The starting design was a 116-residue nanobody with no confidently modelled position on its target, a bacterial thiamine pyrophosphate enzyme N-terminal TPP-binding domain-containing protein.

Target sequence: MRADTTLATSVGLYAELRRQGYDFFIGVPCSGLKPFLRDLEADAPHPFIPAPREDVALALAAGAAMGGRKPVVYLQSSGLGHLVNPITSLLQPYGMNVHLLISLRTEPFEHHQMGKVAVPLLELLRYDDYTLVRDPKCDA

Starting nanobody: QVQLQESGGGLVQAGGSLRLSCVASGRTFYGRRRVWFRQAPGKERKFVAAIRTLTTEYAESVKGRFTISRDNAKNTVHLQMNSLKPEDTAVYYCHSSRNTGGADYWGKGTQVTVSS

Folding the sequences together gives this model.
């Protein structure tokens, strides 16, 4: 089978990640993850930490992993390009575990190509610690 | 070094159940893709089931009968096999991809034999 394209449901996404022990959340907010972000923000003991860019989020998540946390980095698929360097030069050489929660975006039309590239890019990088969430659009 | 170790195989009558386990050591895999394959005598290895953090995949031949799950605290993946058929007889291997070049990680396998 080509790269796993099974998409997660949006119902209870944050709660399930917490149940599995994920305890550090950082990323670039987008509308495709609104139910997840709403639940994250409502969980007062956990800080809501929006990052200015996906590579910054990943670097901070890597630091959290070194400190013993189980991080999740959330982003829309268009931001995956920012992660190529930190995946290949930080996470993979040092064996760091960072889960990527990726909202797949294929709309509007100018995002169509990146929506198609995201999964093949993850395959090329040999990075398989991710969850895909289908979303028609991400609000800024 | 990463090692994958399967357990839980055995002999069971058709219609019975078995639960396989795969423990990983040497590094944690958390939400990374963990996979079960199986190989019947004289056949190629075939995909059975895979799990990520929030999603699962199943071969059509096992849907509704097999359930993959994981216990991240123990770095363990399970395959609950119900309603077993003689056609399920195989060596079951657990598998994880290598992040960088080199061979993927494979367990040594555990035999499952379903008698009619």
């Amino acid at each position: 089978m080509r790269a796993d394209t099974t998409l997660a449901t949006s119902v209870g996404l944050y709660a399930e990640l917490r149940r599995q022990g994920y305890d550090f959340f950082i990323g670039v907010p987008c509308s495709g993850l609104k139910p997840f972000l709403r639940d994250l923000e409502a969980d007062a003991p956990h800080p809501f930490i929006p990052a200015p860019r996906e590579d910054v989020a990943l670097a901070l998540a890597a630091g959290a992993a070194m400190g013993g946390r189980k991080p999740v980095v959330y982003l829309q698929s268009s931001g995956l390009g920012h992660l190529v360097n930190p995946i290949t030069s930080l996470l993979q050489p040092y064996g760091m575990n960072v889960h990527l929660l990726i909202s797949l975006r294929t709309e509007p039309f100018e995002h169509h190509q990146m929506g198609k590239v995201a999964v093949p890019l993850l395959e090329l990088l040999r990075y398989d610690d991710y969850t895909l969430v289908r979303d028609p659009k991400c609000d800024a | 070094q990463v090692q994958l170790q399967e357990s839980g195989g055995g002999l069971v009558q058709a219609g019975g159940s078995l639960r396989l386990s795969c423990v990983a050591s040497g590094r944690t895999f958390y939400g990374r893709r963990r996979v079960w394959f199986r190989q019947a005598p004289g056949k190629e290895r075939k995909f059975v089931a895979a799990i990520r953090t929030l999603t699962t995949e199943y071969a059509e031949s096992v849907k509704g009968r097999f359930t993959i799950s994981r216990d991240n605290a123990k770095n363990t993946v399970h395959l609950q096999m119900n309603s077993l058929k003689p056609e399920d007889t195989a060596v079951y291997y657990c598998h994880s991809s290598r992040n960088t070049g080199g061979a993927d990680y494979w367990g040594k396998g555990t035999q499952v034999t379903v008698s009619s």

Every structure and every effect on binding described here was computed rather than measured. Residues are numbered sequentially along each chain, not by an antibody scheme. Each design was made from the current lead, meaning the best design up to that point.

## Design 1: Tyr30→Asp and Thr100→Ser

With Tyr30→Asp in the first binding loop, CDR1, and Thr100→Ser in CDR3, predicted engagement with the target intensified greatly. The nanobody now took up a definite position. Asp30 formed a salt bridge with target Lys70, and Ser100 rested against target Gln92. Pairing opposite charges may have helped anchor the binder, although neither swap was tested alone. Both were carried forward.

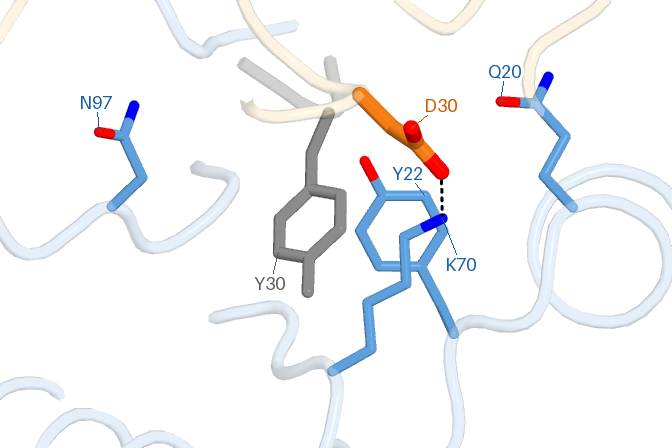
Tyr30→Asp near target Gln20, Tyr22, Lys70 and Asn97, with the old side chain in gray, the new one in orange and target residues in blue. Here and below, any dashes link polar atoms that lie close in one sampled model; a bond that most other predictions lack is treated as absent in the text.

## Design 2: Thr53→Val

Built with Thr53→Val in CDR2, this design was predicted to be the stronger binder and became the current lead. Threonine had hydrogen-bonded to target Tyr22 and His99. Valine, which has a methyl in place of the hydroxyl, gave up those bonds but kept the packing against both rings and the backbone hydrogen bond to target Gln20. Binder Phe29 also settled against target Tyr22 and Lys70. The hydroxyl was apparently dispensable, perhaps because its bonds did not repay the cost of shedding water.

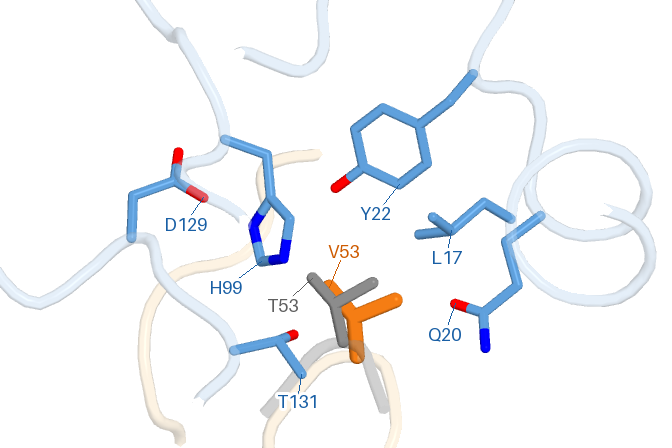
Thr53→Val beside target Gln20, Tyr22 and His99.

## Design 3: Gly31→Ala and Ser100→Thr

Gly31→Ala in CDR1 and Ser100→Thr in CDR3 brought a loss of predicted affinity and were dropped. The backbone of Gly31 had hydrogen-bonded to target Asp129, whereas alanine made no lasting contact. Residue 100 moved from target Gln92 to target Gly95. Glycine permits backbone shapes that other residues resist, which could explain the lost bond, but either swap may have been responsible for the outcome.

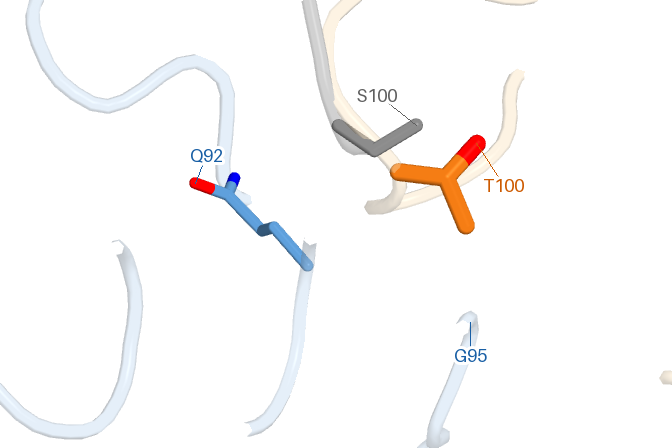
Ser100→Thr with target Gln92 and Gly95.

## Design 4: Gly31→Met, Arg52→Gly and Ser100→Asn

With Gly31→Met, Arg52→Gly and Ser100→Asn, one in each loop, the nanobody was predicted to bind far more loosely, and the current lead stood. Arg52 had formed a salt bridge with target Asp4 and hydrogen bonds to target Tyr130 and the backbone of target Asp128. Glycine supplied none of these. Met31 lost the backbone bond to target Asp129, while Asn100 still touched target Gln92. Removing the arginine was plausibly the largest cost, though it was not isolated.

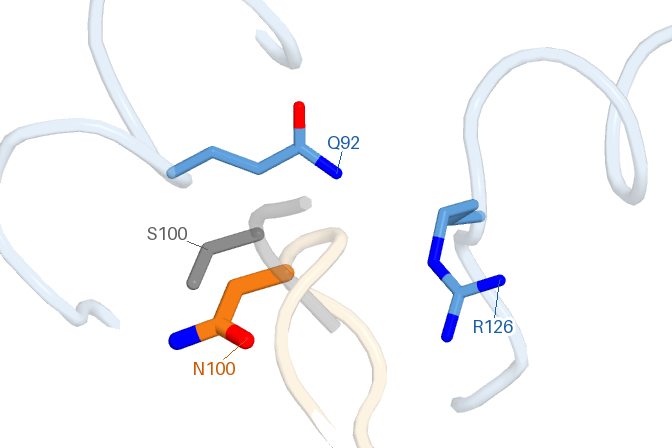
Ser100→Asn with target Gln92 and Arg126.

## Design 5: Phe29→His and Arg52→Asp

After Phe29→His in CDR1 and Arg52→Asp in CDR2, the complex was expected to form far less readily, and neither swap was kept. The binder could no longer be placed reliably, so only the old contacts offered clues. Phe29 had lain against target Tyr22 and Lys70, and histidine is more polar. Aspartate at 52 would face target Asp4 with a like charge, probably turning attraction into repulsion.

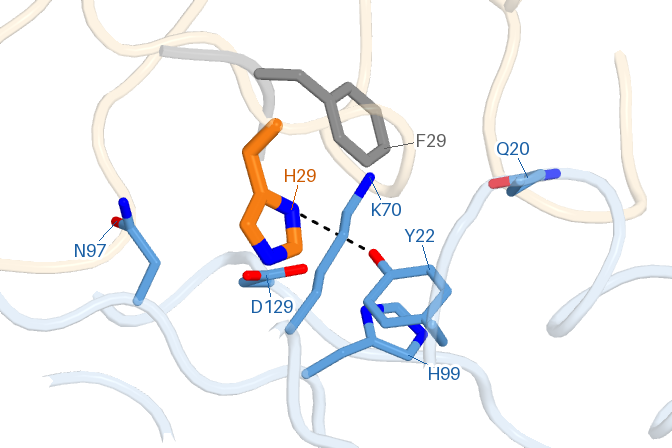
Phe29→His near target Tyr22, Lys70 and Asn97.

## Design 6: Asn99→Ser

With Asn99→Ser in CDR3, modelled engagement faded, and the swap was discarded. Asn99 had packed against target Tyr127 and hydrogen-bonded to target Gln92 and the backbone of target Asp128. Serine only grazed Gln92. Since both side chains are polar, this single swap suggested that the site needed the reach and bonding pattern of asparagine's amide.

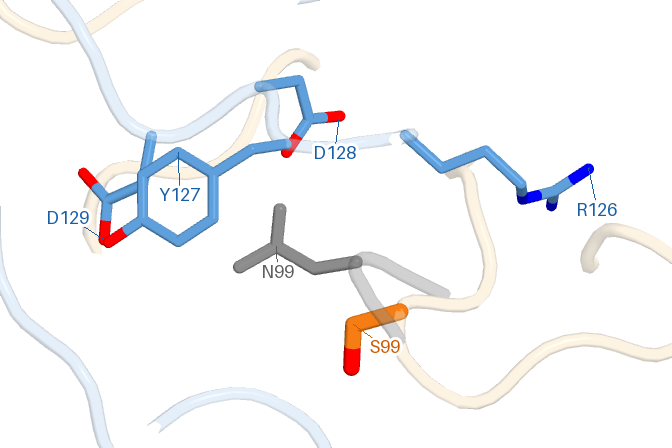
Asn99→Ser beside target Tyr127, Asp128 and Asp129.

## Design 7: Val53→Ala and Gly101→Ser

The design carrying Val53→Ala in CDR2 and Gly101→Ser in CDR3 was predicted to be neither clearly stronger nor weaker, so the current lead remained. Alanine kept the backbone bond to target Gln20 but lost the packing on target Tyr22 and His99. Residue 101 brushed target Arg126 as before. Binder Asp30 regained a salt bridge with target Lys70, which may have offset the lost packing.

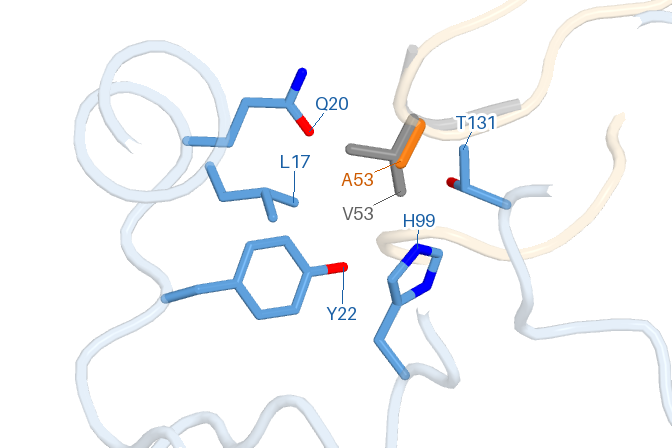
Val53→Ala beside target Gln20, Tyr22 and His99.

## Design 8: Arg32→Lys, Leu54→Tyr and Ser97→Tyr

Arg32→Lys in CDR1, Leu54→Tyr in CDR2 and Ser97→Tyr in CDR3 gave a large loss of predicted affinity and were set aside. No dependable arrangement of the complex remained. Arg32 had lain against target Asp128 and Asp129, Ser97 had hydrogen-bonded to that same Asp128, and Leu54 had nestled among target Ala8, Leu13, Glu16 and Thr131. Two bulky rings may have crowded these sites, but the three effects could not be separated.

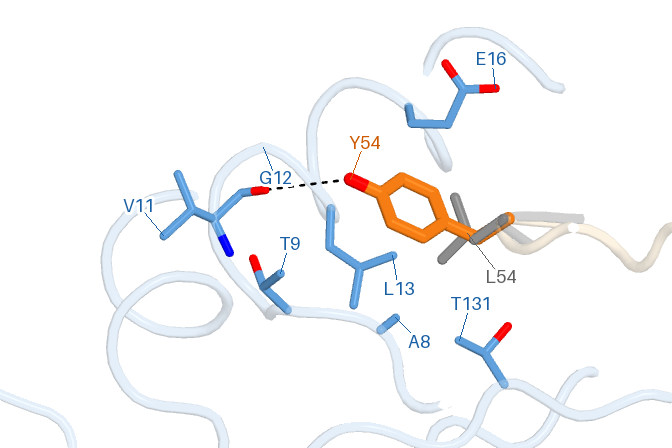
Leu54→Tyr among target Ala8, Leu13, Glu16 and Thr131.

## Design 9: Thr55→Ala and Gly101→Ala

With Thr55→Ala in CDR2 and Gly101→Ala in CDR3, computed binding was far looser, and the current lead was retained. Thr55 had touched target Thr6 and Ala8, while alanine reached only Thr6. Residue 101 traded a faint contact with target Arg126 for one with target Gln92. CDR1 also lost contacts, including the bond from Gly31 to target Asp129. These modest changes did not fully explain so large a drop.

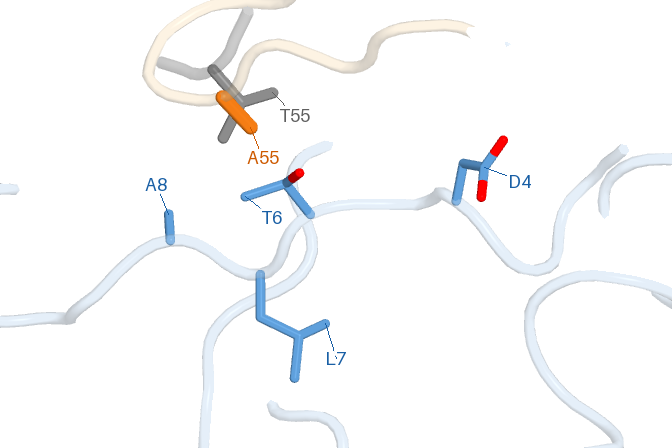
Thr55→Ala near target Thr6 and Ala8.

## Design 10: Arg33→Tyr and Val53→Ile

Once the binder carried Arg33→Tyr in CDR1 and Val53→Ile in CDR2, the complex was predicted to form much less readily, and both swaps were rejected. Arg33 had sat near the like charge of target Arg2, so replacing it might have seemed helpful, yet the binder's placement became uncertain. The tyrosine may have fitted poorly, or isoleucine's extra carbon may have crowded target Tyr22 and His99.

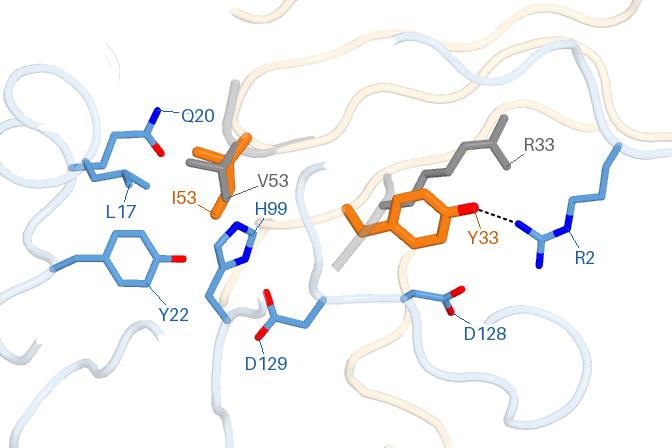
Val53→Ile and Arg33→Tyr with target Arg2, Tyr22, His99 and Asp128.

## Design 11: Gly31→Leu, Ser97→Ala and Asn99→Gln

With Gly31→Leu in CDR1 and Ser97→Ala and Asn99→Gln in CDR3, predicted engagement faded sharply, and none was kept. The model gave no trustworthy binding position. All three original residues had hydrogen-bonded to target Asp128 or Asp129. Leucine restricts the backbone, alanine lacks a hydroxyl and glutamine holds its amide farther out, so together they probably disrupted the bonding to this target loop.

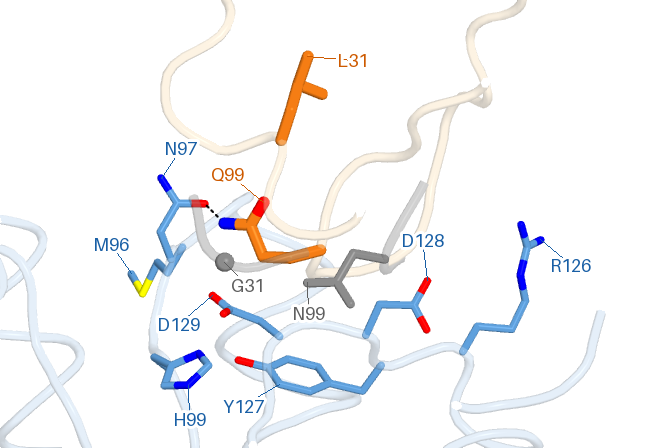
Asn99→Gln and Gly31→Leu near target Tyr127, Asp128 and Asp129.

## Design 12: Arg32→Asn, Leu54→Val and Ser97→Arg

Built with Arg32→Asn, Leu54→Val and Ser97→Arg, one in each loop, this design was the stronger predicted binder and became the current lead. Asn32 kept contact with target Asp129, and the smaller Val54 still met Leu13 and Glu16 on a target helix. Arg97 gave up serine's hydrogen bond but stretched across target Met1, Arg126 and Asp128 and formed a salt bridge with target Glu123.

That reach may have outweighed the like charge of target Arg126, although no swap could be credited alone. Position 97 evidently had room for a long, flexible side chain, so size at that position was by itself an unlikely explanation for Design 8.

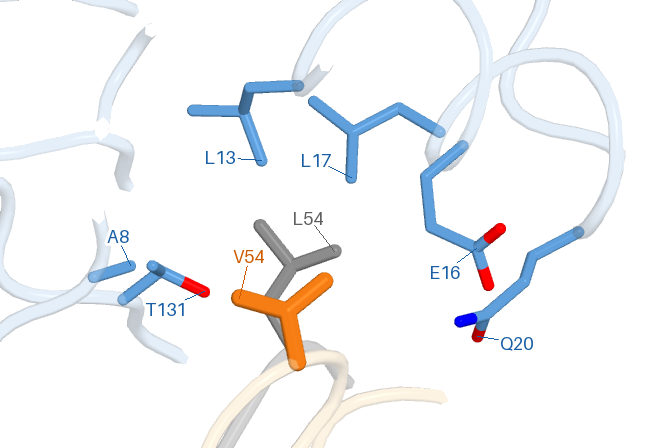
Leu54→Val beside target Ala8, Leu13, Glu16 and Thr131.

## Design 13: Val54→Lys

Val54→Lys in CDR2 caused a large loss of predicted affinity, so valine stayed. Lysine still touched target Leu13 and hydrogen-bonded to the backbone of target Val11, but it lost contact with target Glu16 instead of forming a salt bridge. Neighbouring binder Val53 slipped from target Tyr22 to target Leu17. The site seemed to prefer compact nonpolar packing, despite the acidic residue nearby.

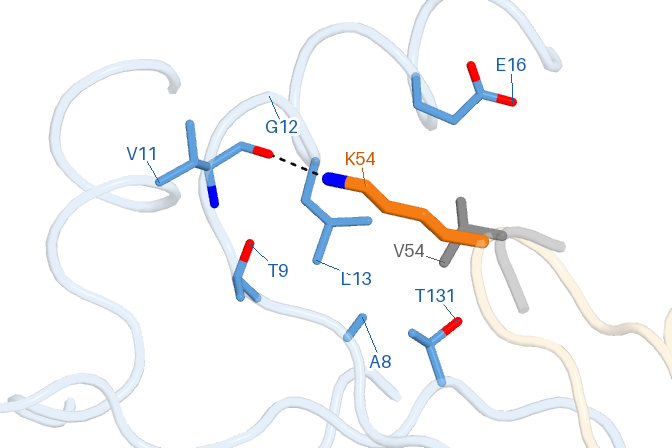
Val54→Lys near target Val11, Leu13 and Glu16.

## Design 14: Arg98→Leu and Gly102→Ala

With Arg98→Leu and Gly102→Ala in CDR3, the nanobody was predicted to bind more tightly and became the current lead. Ala102 preserved the backbone hydrogen bond to target Arg126 and added packing against it. Elsewhere, binder Asn32 and Asn99 gained hydrogen bonds to target Asp128 and Tyr127, respectively. The added methyl offered the most direct explanation. Residue 98 made no persistent target contact in either form, but it could have influenced the loop's shape or charge.

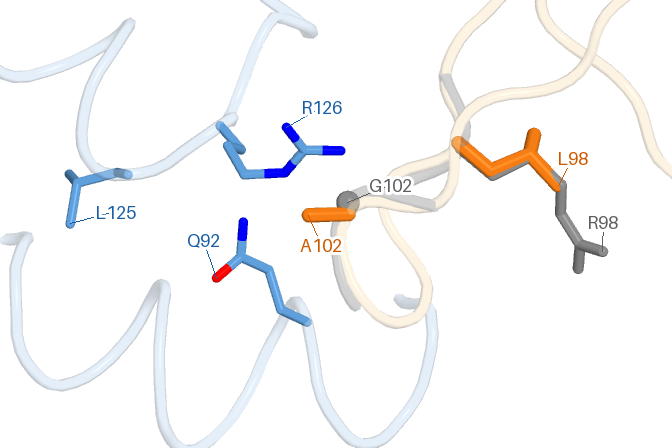
Gly102→Ala and Arg98→Leu with target Gln92, Leu125 and Arg126.

## Design 15: Gly31→Pro and Arg33→Tyr

After Gly31→Pro and Arg33→Tyr in CDR1, the complex was expected to form less readily, and the swaps were dropped. In the current lead, Arg33 hydrogen-bonded to the backbone of target Arg2 and lay against target Asp4 and Asp128. Tyrosine kept only the Asp128 contact, and proline lost glycine's several light touches. The binder shifted, and its Asp30 lost the salt bridge to target Lys70. New hydrogen bonds from binder Asn32 apparently did not compensate.

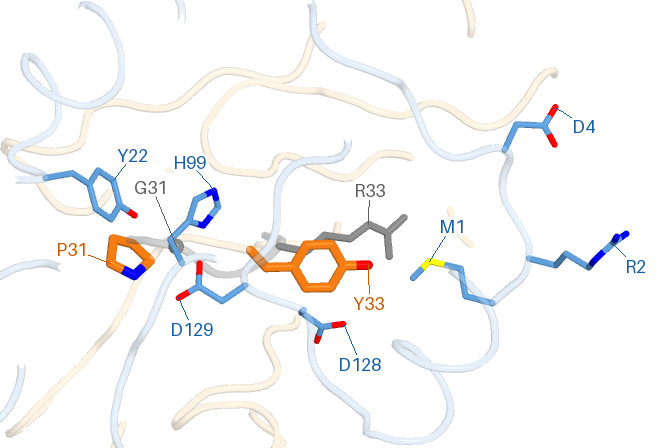
Arg33→Tyr and Gly31→Pro near target Arg2, Asp4, Asp128 and Asp129.

## Design 16: Asn99→Ser and Ala103→Glu

With Asn99→Ser and Ala103→Glu in CDR3, modelled engagement weakened, leaving the current lead in place. Asn99 had hydrogen-bonded to target Tyr127, Asp129 and the Met96 backbone, whereas serine merely leaned on Tyr127. Position 103 went from no stable contact to skimming target Arg126. The result agreed with Design 6, although the glutamate may also have contributed.

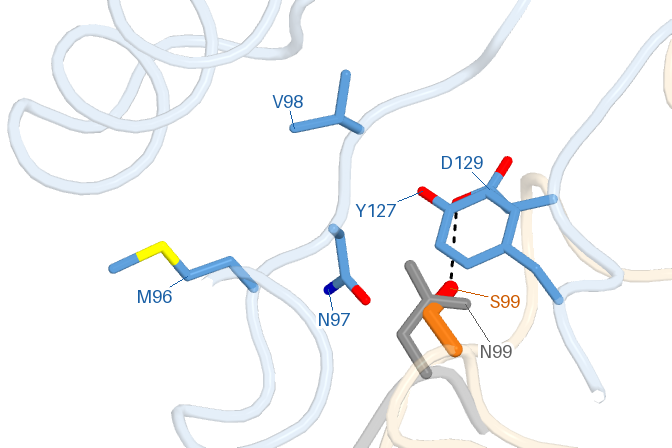
Asn99→Ser beside target Met96, Tyr127 and Asp129.

## Design 17: Gly101→Thr and Ala102→Gly

The design made with Gly101→Thr and Ala102→Gly in CDR3 was the weaker predicted binder and was not adopted. Gly101 had shared a backbone-to-backbone hydrogen bond with target Gln92, which threonine lost. Gly102 kept its backbone bond to target Arg126 but no longer packed there. Either loss could have loosened this end of the loop.

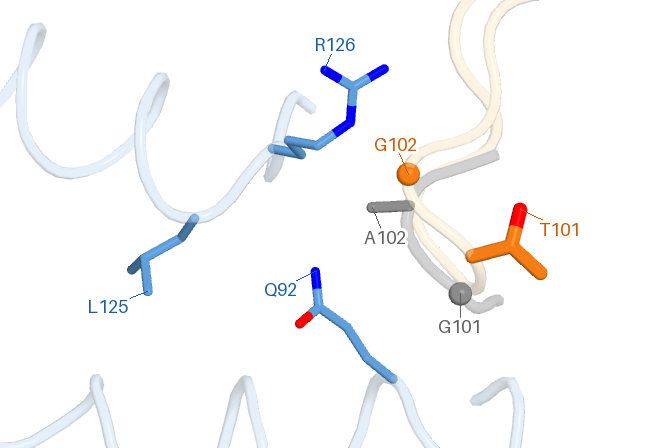
Ala102→Gly and Gly101→Thr with target Gln92, Leu125 and Arg126.

## What this target wants from a binder

Design 14 was the best overall, with a confidently modelled interface and far better predicted binding than the start. It carried Tyr30→Asp, Arg32→Asn, Thr53→Val, Leu54→Val, Ser97→Arg, Arg98→Leu, Thr100→Ser and Gly102→Ala.

Final nanobody: QVQLQESGGGLVQAGGSLRLSCVASGRTFDGNRRVWFRQAPGKERKFVAAIRVVTTEYAESVKGRFTISRDNAKNTVHLQMNSLKPEDTAVYYCHSRLNSGAADYWGKGTQVTVSS

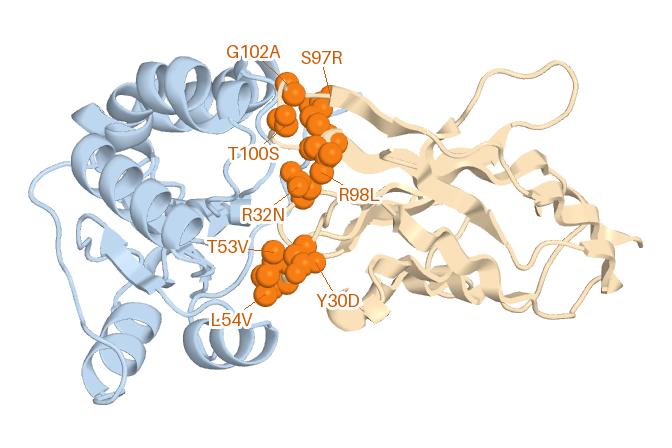
The whole final complex, with the target in pale blue, the binder in pale orange and side chains that differ from the start as orange spheres.

The predictions favored a polar network around the target stretch from Arg126 to Tyr130. Binder Arg52 linked this stretch to target Asp4, Asn32 and Asn99 supplied hydrogen bonds, and Arg33, Arg97 and Ala102 packed along it. Acidic binder residues met the surrounding positive charges: Asp30 paired with target Lys70, Glu57 with target Arg2, and Asp104 with target Arg126.

In CDR2, the predictions favored compact side chains, with Val53 against target Tyr22 and His99, Val54 against target Leu13 and Glu16, and Thr55 against target Thr6 and Ala8. Glycine remained the choice at binder positions 31 and 101, although a design with Ser101 fared about as well.

The clearest changes to avoid were lysine at binder position 54 and serine at 99, each of which lowered predicted binding on its own. Designs that replaced Gly31, Arg33 or Arg52, or put tyrosines at 54 and 97, were also disfavored, but those swaps always came with others, so their individual costs remained uncertain.